Mutating a minibinder against a Variovorax metal uptake regulator

The target is the Fe2+ or Zn2+ uptake regulation protein from Variovorax.

Target sequence: MPAEKHREATLDDAAIQRRLEDADIRVNPERLQILGRLMSNAGQACTAQELYPRGVEESNAAAVSRVYRTLHLLEKKRVIERRVRQVRGRPVFTYLYGEESASSRIRFQCRSCGASVVADDIQLREQVAKVGADQGLPVASKEDIVVWIACNRCSAGTRD

Starting binder sequence: SAPERLLKYLARLSPEALEEFFSKFGDEFDEFMESGDPEKKKELLATFSAFFRSKNPDFFALLA

Computed backbone of the complex, before any changes:
């Protein structure tokens, strides 16, 4: 239900604004947008790339830096939690608002640009967790499961 | 301008390096973007430059 209305505050905007003010954070549009997306996904960890404005790529440094500045501020003020995990030798950073819920999520993440998509499939997740446990590597119910891929954009650049 | 140059440098970092940069220098970056003091900005740029070179020793040689 996220709606972009600059002149009218929605109920979501009022709640987001109050949360920022409760943390002594000055309200601005970028902070409302980023925290609003995190609050809309409360209990689910998000990557920074999932929080980029629509149509923004890593090469748009101004837009990307505003996302990271906001995440840094929110983490510093303890509004969100930042987590770092090593997946296939690369760090994966996620951000969480609220208490983490039990997960049925599997994240597909591009190795090249960091774009990611979350699939919500309890049966597949349970099968992955079973295989891990059989190999001596149990997967906790709240653990992130990440599948590294090349997205359509990055794979389209293979061999011209 | 100095802010535009810094943003160009950040655009050359991998996602992992961007995360690391803001984890280490988020407060310094905010000060750099908000300060009107040119000497403070120079000092902060020197700090950031060491980080950029740590990710790619030829970082500044690749600017065109």
């Amino acid at each position: 239900m996220p709606a972009e209305k600059h002149r009218e505050a929605t109920l979501d905007d009022a709640a987001i604004q109050r949360r920022l003010e409760d943390a002594d954070i000055r309200v601005n549009p970028e902070r409302l947008q980023i925290l609003g997306r995190l609050m809309s996904n409360a209990g689910q960890a998000c990557t920074a790339q999932e929080l980029y404005p629509r149509g923004v790529e890593e090469s748009n440094a101004a837009a990307v830096s505003r996302v990271y500045r906001t995440l840094h501020l929110l983490e510093k003020k303890r509004v969100i939690e930042r987590r770092v995990r090593q997946v296939r030798g690369r760090p994966v950073f996620t951000y969480l608002y609220g208490e983490e819920s039990a997960s049925s999520r599997i994240r597909f993440q591009c190795r090249s640009c960091g774009a990611s998509v979350v699939a919500d499939d309890i049966q597949l997740r349970e099968q992955v967790a079973k295989v891990g446990a059989d190999q001596g590597l149990p997967v906790a119910s709240k653990e992130d499961i990440v599948v590294w891929i090349a997205c359509n954009r990055c794979s389209a650049g293979t061999r011209d | 301008s100095a802010p535009e140059r810094l943003l160009k440098y950040l655009a050359r970092l991998s996602p992992e390096a961007l995360e690391e940069f803001f984890s280490k220098f988020g407060d310094e970056f905010d000060e750099f973007m908000e300060s009107g003091d040119p000497e403070k900005k120079k000092e902060l740029l020197a700090t950031f430059s060491a980080f950029f070179r740590s990710k790619n020793p030829d970082f500044f040689a690749l600017l065109a």

All structures and outcomes described here are computational predictions, not measurements.

1. Against the parent sequence, here the starting binder, Asp27 to Gln together with Asp30 to Trp is predicted to give a poorer binder. In the parent, both aspartates lie on binder helix 2 and face a basic target helix: Asp27 hydrogen-bonds to His72 and forms a salt bridge with Lys76, while Asp30 pairs with Arg69. The mutant cannot be placed reliably on the target. Lost charge pairing is a plausible cause, though the two mutations cannot be separated.

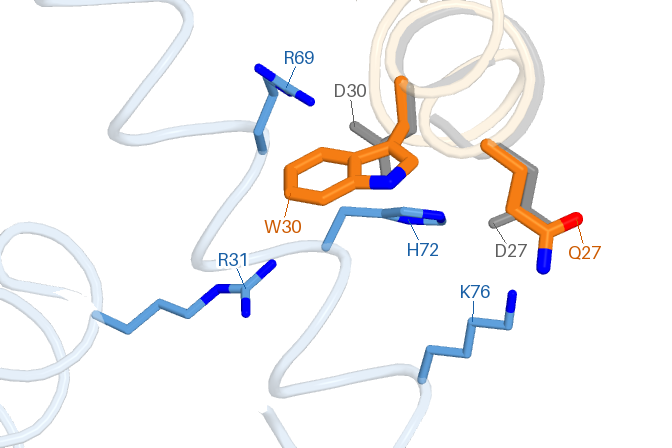
Asp27 to Gln and Asp30 to Trp overlaid on the parent pose, with old side chains gray, new ones orange, and target residues, including Arg69, His72 and Lys76, blue. Here and below, any dashes link polar atoms that lie close in one sampled model; a bond that most other predictions lack is treated as absent in the text.

2. For the Asp30 to Gln mutant, predicted binding deteriorates. No dependable pose emerges, even with only one position changed. Glutamine can still form hydrogen bonds but is longer and neutral, which suggests that target Arg69 needs a negatively charged partner here.

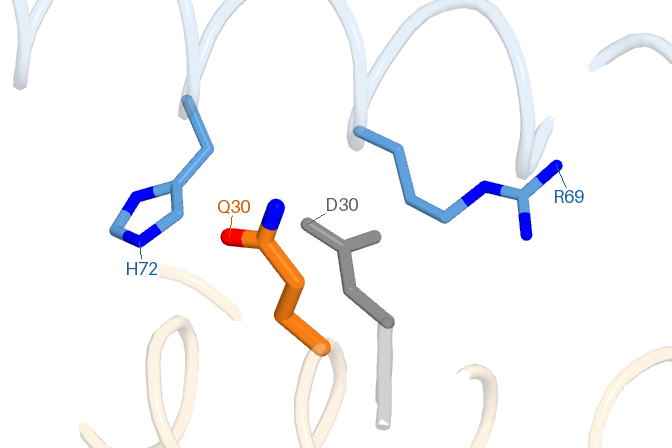
Asp30 to Gln, with target Arg69 and His72.

3. The mutant combining Glu19 to Gln and Asp27 to Gly is expected to bind less tightly than the parent. Glu19, also on helix 2, normally lies against target Tyr68 and Phe93, pairs with Arg82 and hydrogen-bonds to Tyr95. Both mutations remove a negative charge, and glycine also favors helices poorly. Either could contribute, and the mutant's position is too uncertain to show which.

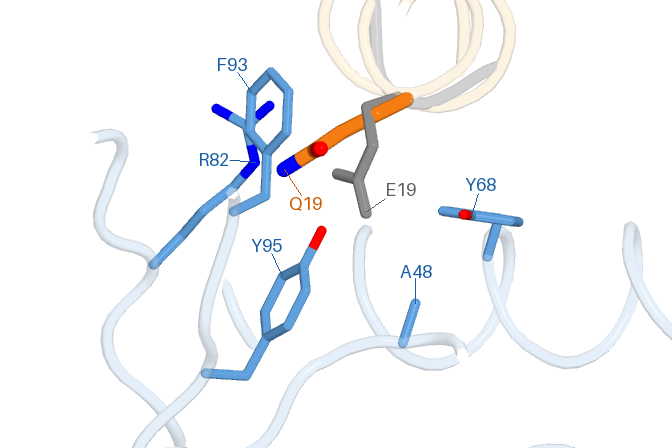
Glu19 to Gln overlaid on the parent pose, with target Tyr68, Arg82, Phe93 and Tyr95.

4. Leu7 to Tyr with Lys24 to Arg yields a binder predicted to be tighter than the parent. On binder helix 1, Leu7 touches target Ala61 and Ala62; the larger tyrosine covers both and reaches Ser65. Position 24 makes no consistent contact before or after, and binder Glu16 loses its contact with target Pro91. Broader coverage of the small target side chains is the likelier source of the gain, although neither mutation is tested alone. Both are carried forward.

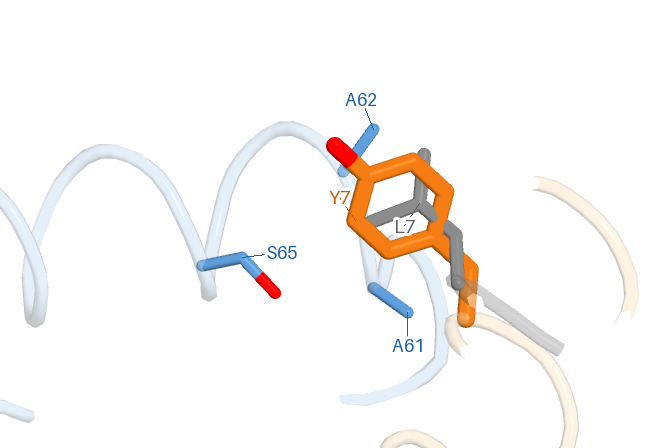
Leu7 to Tyr, with target Ala61, Ala62 and Ser65.

5. Compared with the new parent, Phe22 to Ile is predicted to make a much poorer binder. The phenylalanine projects from helix 2 onto target Ser65 and Tyr68, and without it the model finds no convincing placement. Isoleucine is also hydrophobic, so this site appears to need the reach and flat face of a ring.

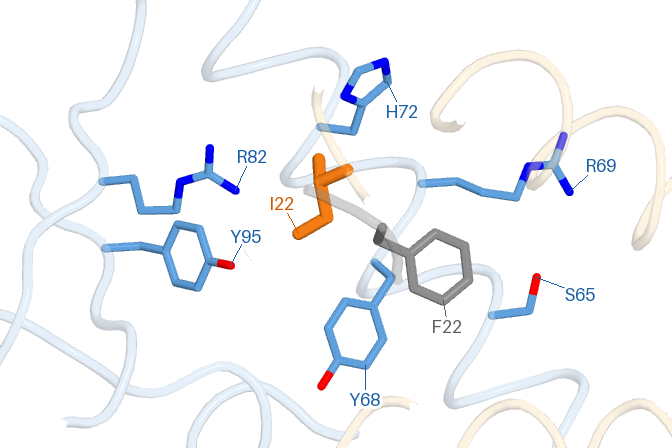
Phe22 to Ile, with target Ser65, Tyr68, Arg69 and His72.

6. With Glu19 to Asn and Gly26 to Lys, modelled binding deteriorates sharply. The shorter, neutral asparagine cannot reproduce the salt bridge from Glu19 to target Arg82. Gly26 only grazes target His72, and lysine would bring bulk and positive charge toward an already basic surface. These explanations remain tentative because the mutant has no trustworthy pose.

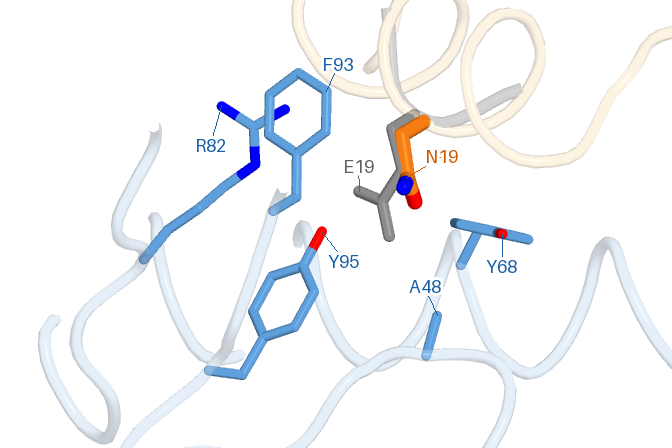
Glu19 to Asn overlaid on the parent pose, with target Tyr68, Arg82, Phe93 and Tyr95.

7. The complex carrying Glu16 to Pro and Glu19 to His is predicted to be less tight than the parent's. The parent's glutamates pair with target Arg90 and Arg82, respectively. Both charges are removed, and proline may also disturb the start of helix 2. The docking becomes uncertain, leaving the individual effects unresolved.

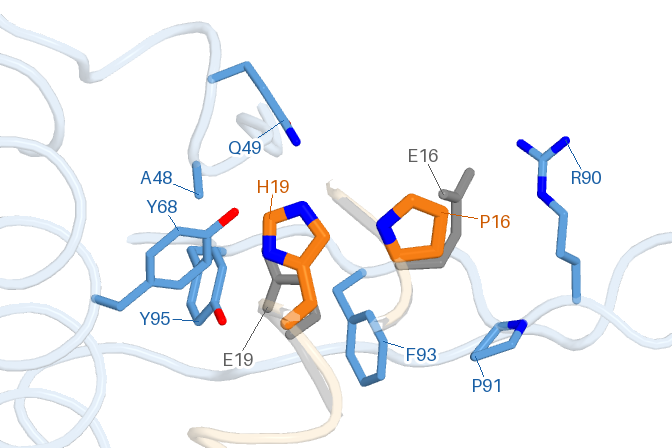
Glu16 to Pro and Glu19 to His overlaid on the parent pose, with target Tyr68, Arg90, Pro91 and Phe93.

8. Leu10 to Ile gives a binder expected to be far tighter than the parent. The leucine, on helix 1, only brushes target Ser65, whereas isoleucine settles against Ala61. Binder Glu16 also regains its contact with target Pro91. Moving the side chain's branch closer to the backbone may improve the fit, although these modest contact changes do not fully explain so large a gain. Ile10 joins the parent sequence.

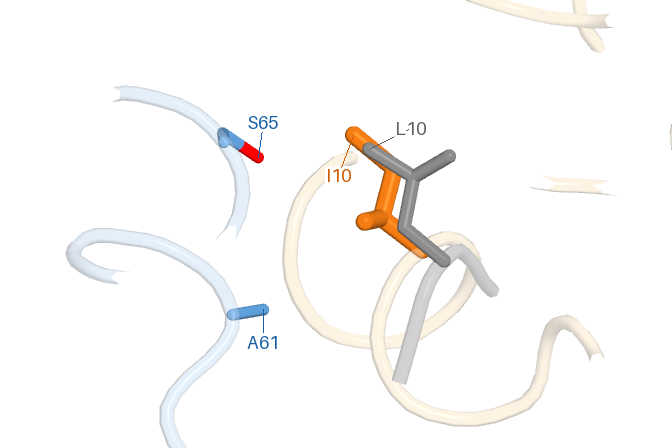
Leu10 to Ile, with target Ala61 and Ser65.

9. Against this parent, Leu18 to Arg with Phe22 to Gln is predicted to leave a much poorer binder. Leu18, on helix 2, rests on target Val64 and Tyr68. Arginine keeps Tyr68, hydrogen-bonds to Tyr52 and forms a salt bridge with Glu58. Gln22 touches target Tyr68 and His72 but gives up the phenylalanine's contacts with Ser65 and Arg69. Elsewhere, binder Ala11 replaces Ile10 against Ala61, and Ser23 gains a hydrogen bond to target Arg82. The new polar contacts seem unable to offset the lost packing, and mutant 5 makes the missing ring the leading suspect.

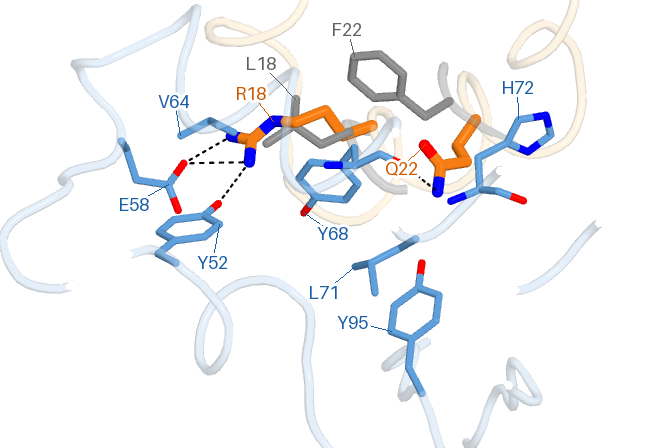
Leu18 to Arg and Phe22 to Gln, with target Tyr52, Glu58, Val64, Tyr68 and His72.

10. For the mutant with Pro15 to Asp and Asp30 to Ser, computed binding deteriorates greatly. Pro15, at the start of helix 2, makes only glancing contact with target Gln49 and Tyr68, and aspartate there could be repelled by the nearby target Glu58. Serine at position 30 removes the charge that pairs with Arg69, as in mutant 2. No reliable complex is obtained to distinguish these effects.

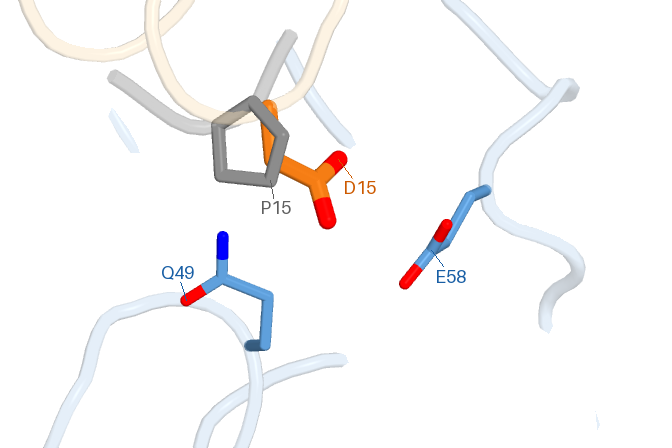
Pro15 to Asp, with target Gln49 and Glu58.

11. The mutant with Phe22 to Ala and Asp27 to Leu is modelled as binding far less tightly than the parent. Alanine is too small to replace the ring lying across target Ser65, Tyr68 and Arg69, and leucine cannot form a salt bridge with Lys76. The binder's placement is again unresolved. Since Phe22 is sensitive on its own, this result says little about position 27.

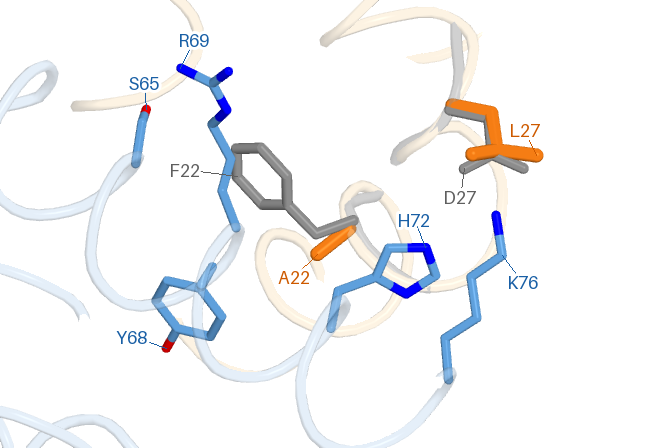
Phe22 to Ala and Asp27 to Leu overlaid on the parent pose, with target Ser65, Tyr68, Arg69 and Lys76.

12. Glu19 to Asn, this time alone, gives a binder predicted to be looser than the parent. Asparagine retains the contacts with target Tyr68 and Phe93 and the hydrogen bond to Tyr95, and adds a hydrogen bond to His72. However, it loses the salt bridge to Arg82 and the packing against Tyr95. A neutral hydrogen-bonding group therefore seems an incomplete substitute for the carboxylate.

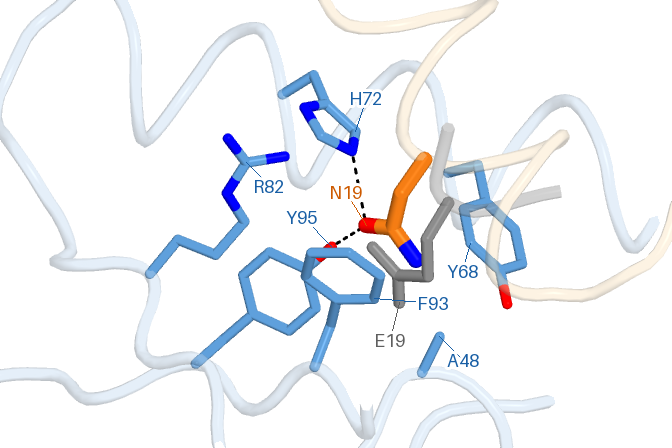
Glu19 to Asn, with target Tyr68, His72, Arg82, Phe93 and Tyr95.

13. Relative to the parent, Ala17 to Asp with Ser23 to Thr is predicted to make a better binder. Both positions lie on helix 2. Ser23 is only marginally in touch with target His72 and Arg82, whereas threonine hydrogen-bonds to Arg82. Neither residue at position 17 holds a lasting contact, though aspartate adds negative charge that may suit this basic target surface. The gain belongs to the pair, and both mutations are kept.

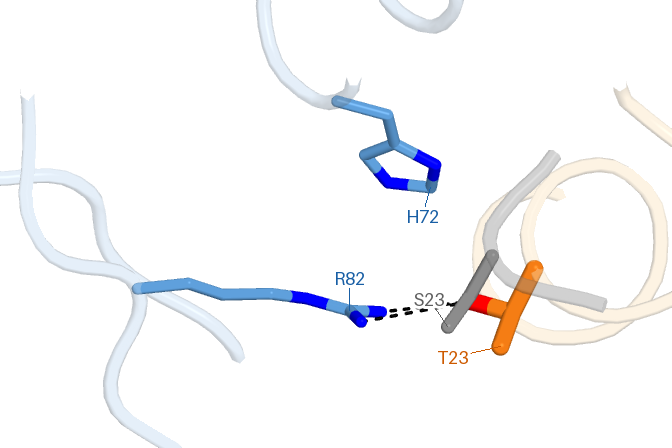
Ser23 to Thr, with target His72 and Arg82.

14. With Leu18 to Gln and Thr23 to Gly, predicted binding improves. Gln18 leaves target Val64 and Tyr68 to lie against Glu58 and hydrogen-bond to its backbone. Gly23 still hydrogen-bonds to target Arg82, using its own backbone. The whole binder shifts: its Pro15 meets Glu58, Asp17 takes up a salt bridge with Arg90, and Glu19 leaves Tyr68 and hydrogen-bonds to the backbone of Phe93. Binder Glu16 loses its hold on Arg90 and Pro91. The benefit may come from this reseating rather than from either residue alone. This mutant becomes the parent sequence.

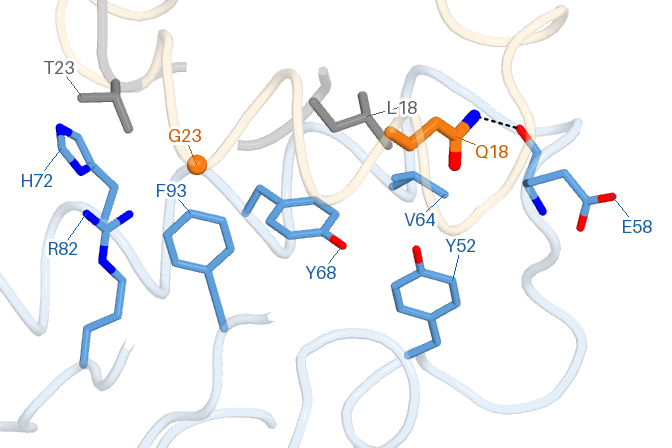
Leu18 to Gln and Thr23 to Gly, with target Glu58, Val64, Tyr68 and Arg82.

15. The complex bearing Glu20 to Pro and Asp30 to Gly is expected to be far less tight than the parent's. In the shifted pose, Glu20 pairs with target Arg90 and touches Pro91, while Asp30 still pairs with Arg69. The mutations remove these charges and put two poor helix formers inside helix 2. With no credible pose for the mutant, lost attraction and a distorted helix both remain possible.

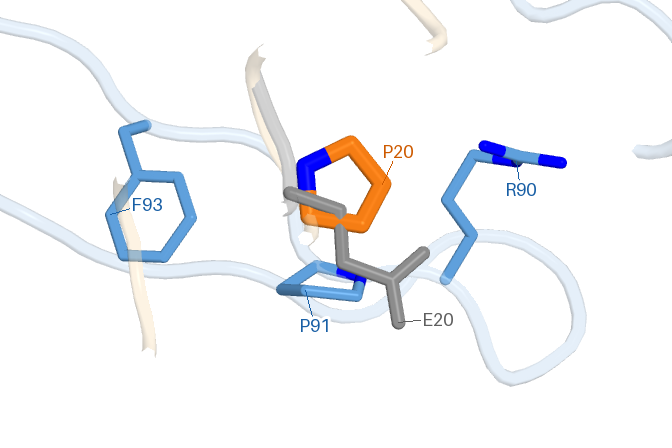
Glu20 to Pro overlaid on the parent pose, with target Arg90, Pro91 and Phe93.

16. Pro15 to Ala with Glu16 to His produces a binder predicted to be much looser than the parent. Alanine preserves the contact with target Glu58. Glu16 now scarcely reaches target Arg90, but histidine hydrogen-bonds to it and lies against both Arg90 and Cys113. Meanwhile, binder Asp17 and Glu20 lose their salt bridges to Arg90, although an unfavorable approach by binder Lys55 also disappears. Histidine may draw the arginine away from better partners, but an effect of removing the proline cannot be excluded.

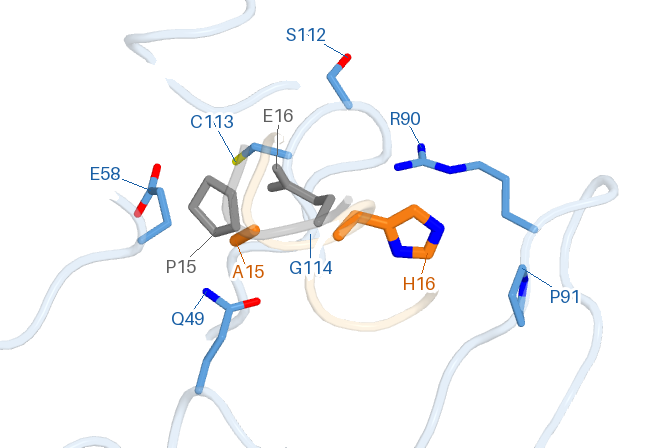
Pro15 to Ala and Glu16 to His, with target Glu58, Arg90, Pro91 and Cys113.

17. Against the parent, Ile10 to Ser with Glu16 to Tyr is predicted to leave a far poorer binder. Small, polar serine is unlikely to preserve the packing of Ile10 on target Ala61, and tyrosine replaces an acid with a bulky ring beside Arg90. Either could be responsible, since the model cannot settle on a pose.

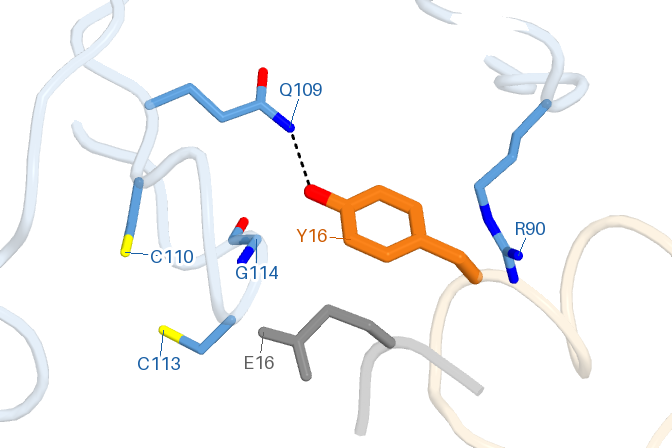
Glu16 to Tyr, with target Arg90, Gln109 and Cys113.

18. For the Glu19 to Asp mutant, predicted binding is essentially unchanged. Like glutamate, aspartate touches target Phe93 and hydrogen-bonds to its backbone. It trades contact with Val92 for packing and a hydrogen bond with Tyr68. Taken with mutant 12, this suggests that charge matters more than length here, although the two are tested in different poses. The parent keeps Glu19.

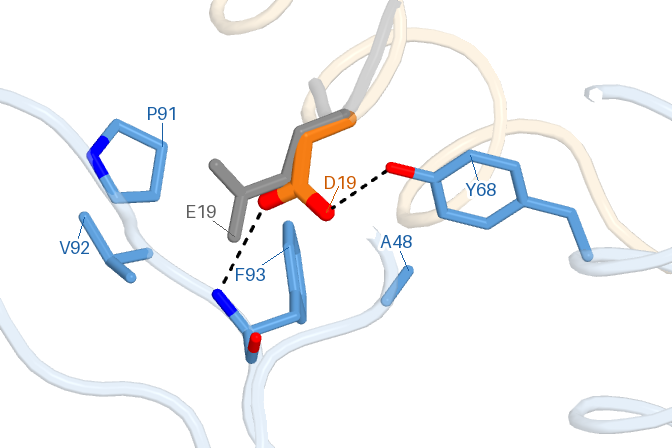
Glu19 to Asp, with target Tyr68, Val92 and Phe93.

The best design is mutant 14, which has a confidently modelled interface and is predicted to bind far better than the starting sequence. It carries Leu7 to Tyr, Leu10 to Ile, Ala17 to Asp, Leu18 to Gln, Ser23 to Gly and Lys24 to Arg.

Final binder sequence: SAPERLYKYIARLSPEDQEEFFGRFGDEFDEFMESGDPEKKKELLATFSAFFRSKNPDFFALLA

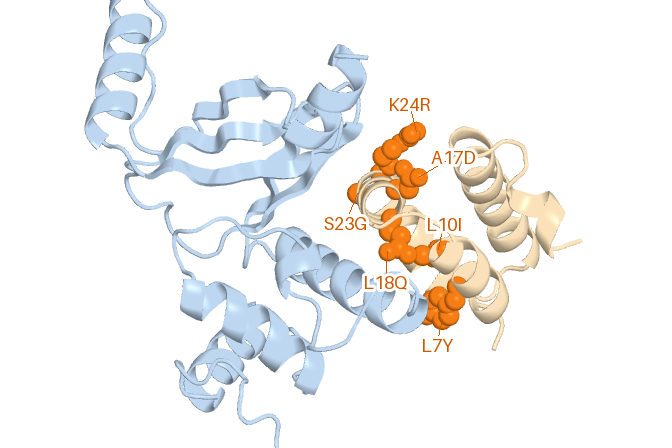
The final complex, with the target pale blue, the binder pale orange and side chains that differ from the start as orange spheres.

For this target, the predictions favor close hydrophobic packing flanked by acidic side chains. Binder Phe22 supplies an aromatic ring against target Ser65 and Tyr68, while Tyr7 and Ile10 cover the small residues around Ala61. Binder Asp30 and Glu34 pair with target Arg69, Asp27 with Lys76, and Asp17 and Glu20 with Arg90. Position 19 accepts either acid beside target Phe93. Gln18 and Gly23, favored as a pair, hydrogen-bond to the target's Glu58 backbone and Arg82, respectively.

The clearest changes to avoid are removing the ring at position 22 and neutralizing position 19 or 30, since each has a single mutant predicted to weaken binding. Evidence from double mutants also argues, less firmly, against losing Asp27, introducing proline at 16 or 20, and placing a bulky ring at 16. The predictions favor preserving these charge pairs and packing contacts over adding hydrogen bonds at their expense.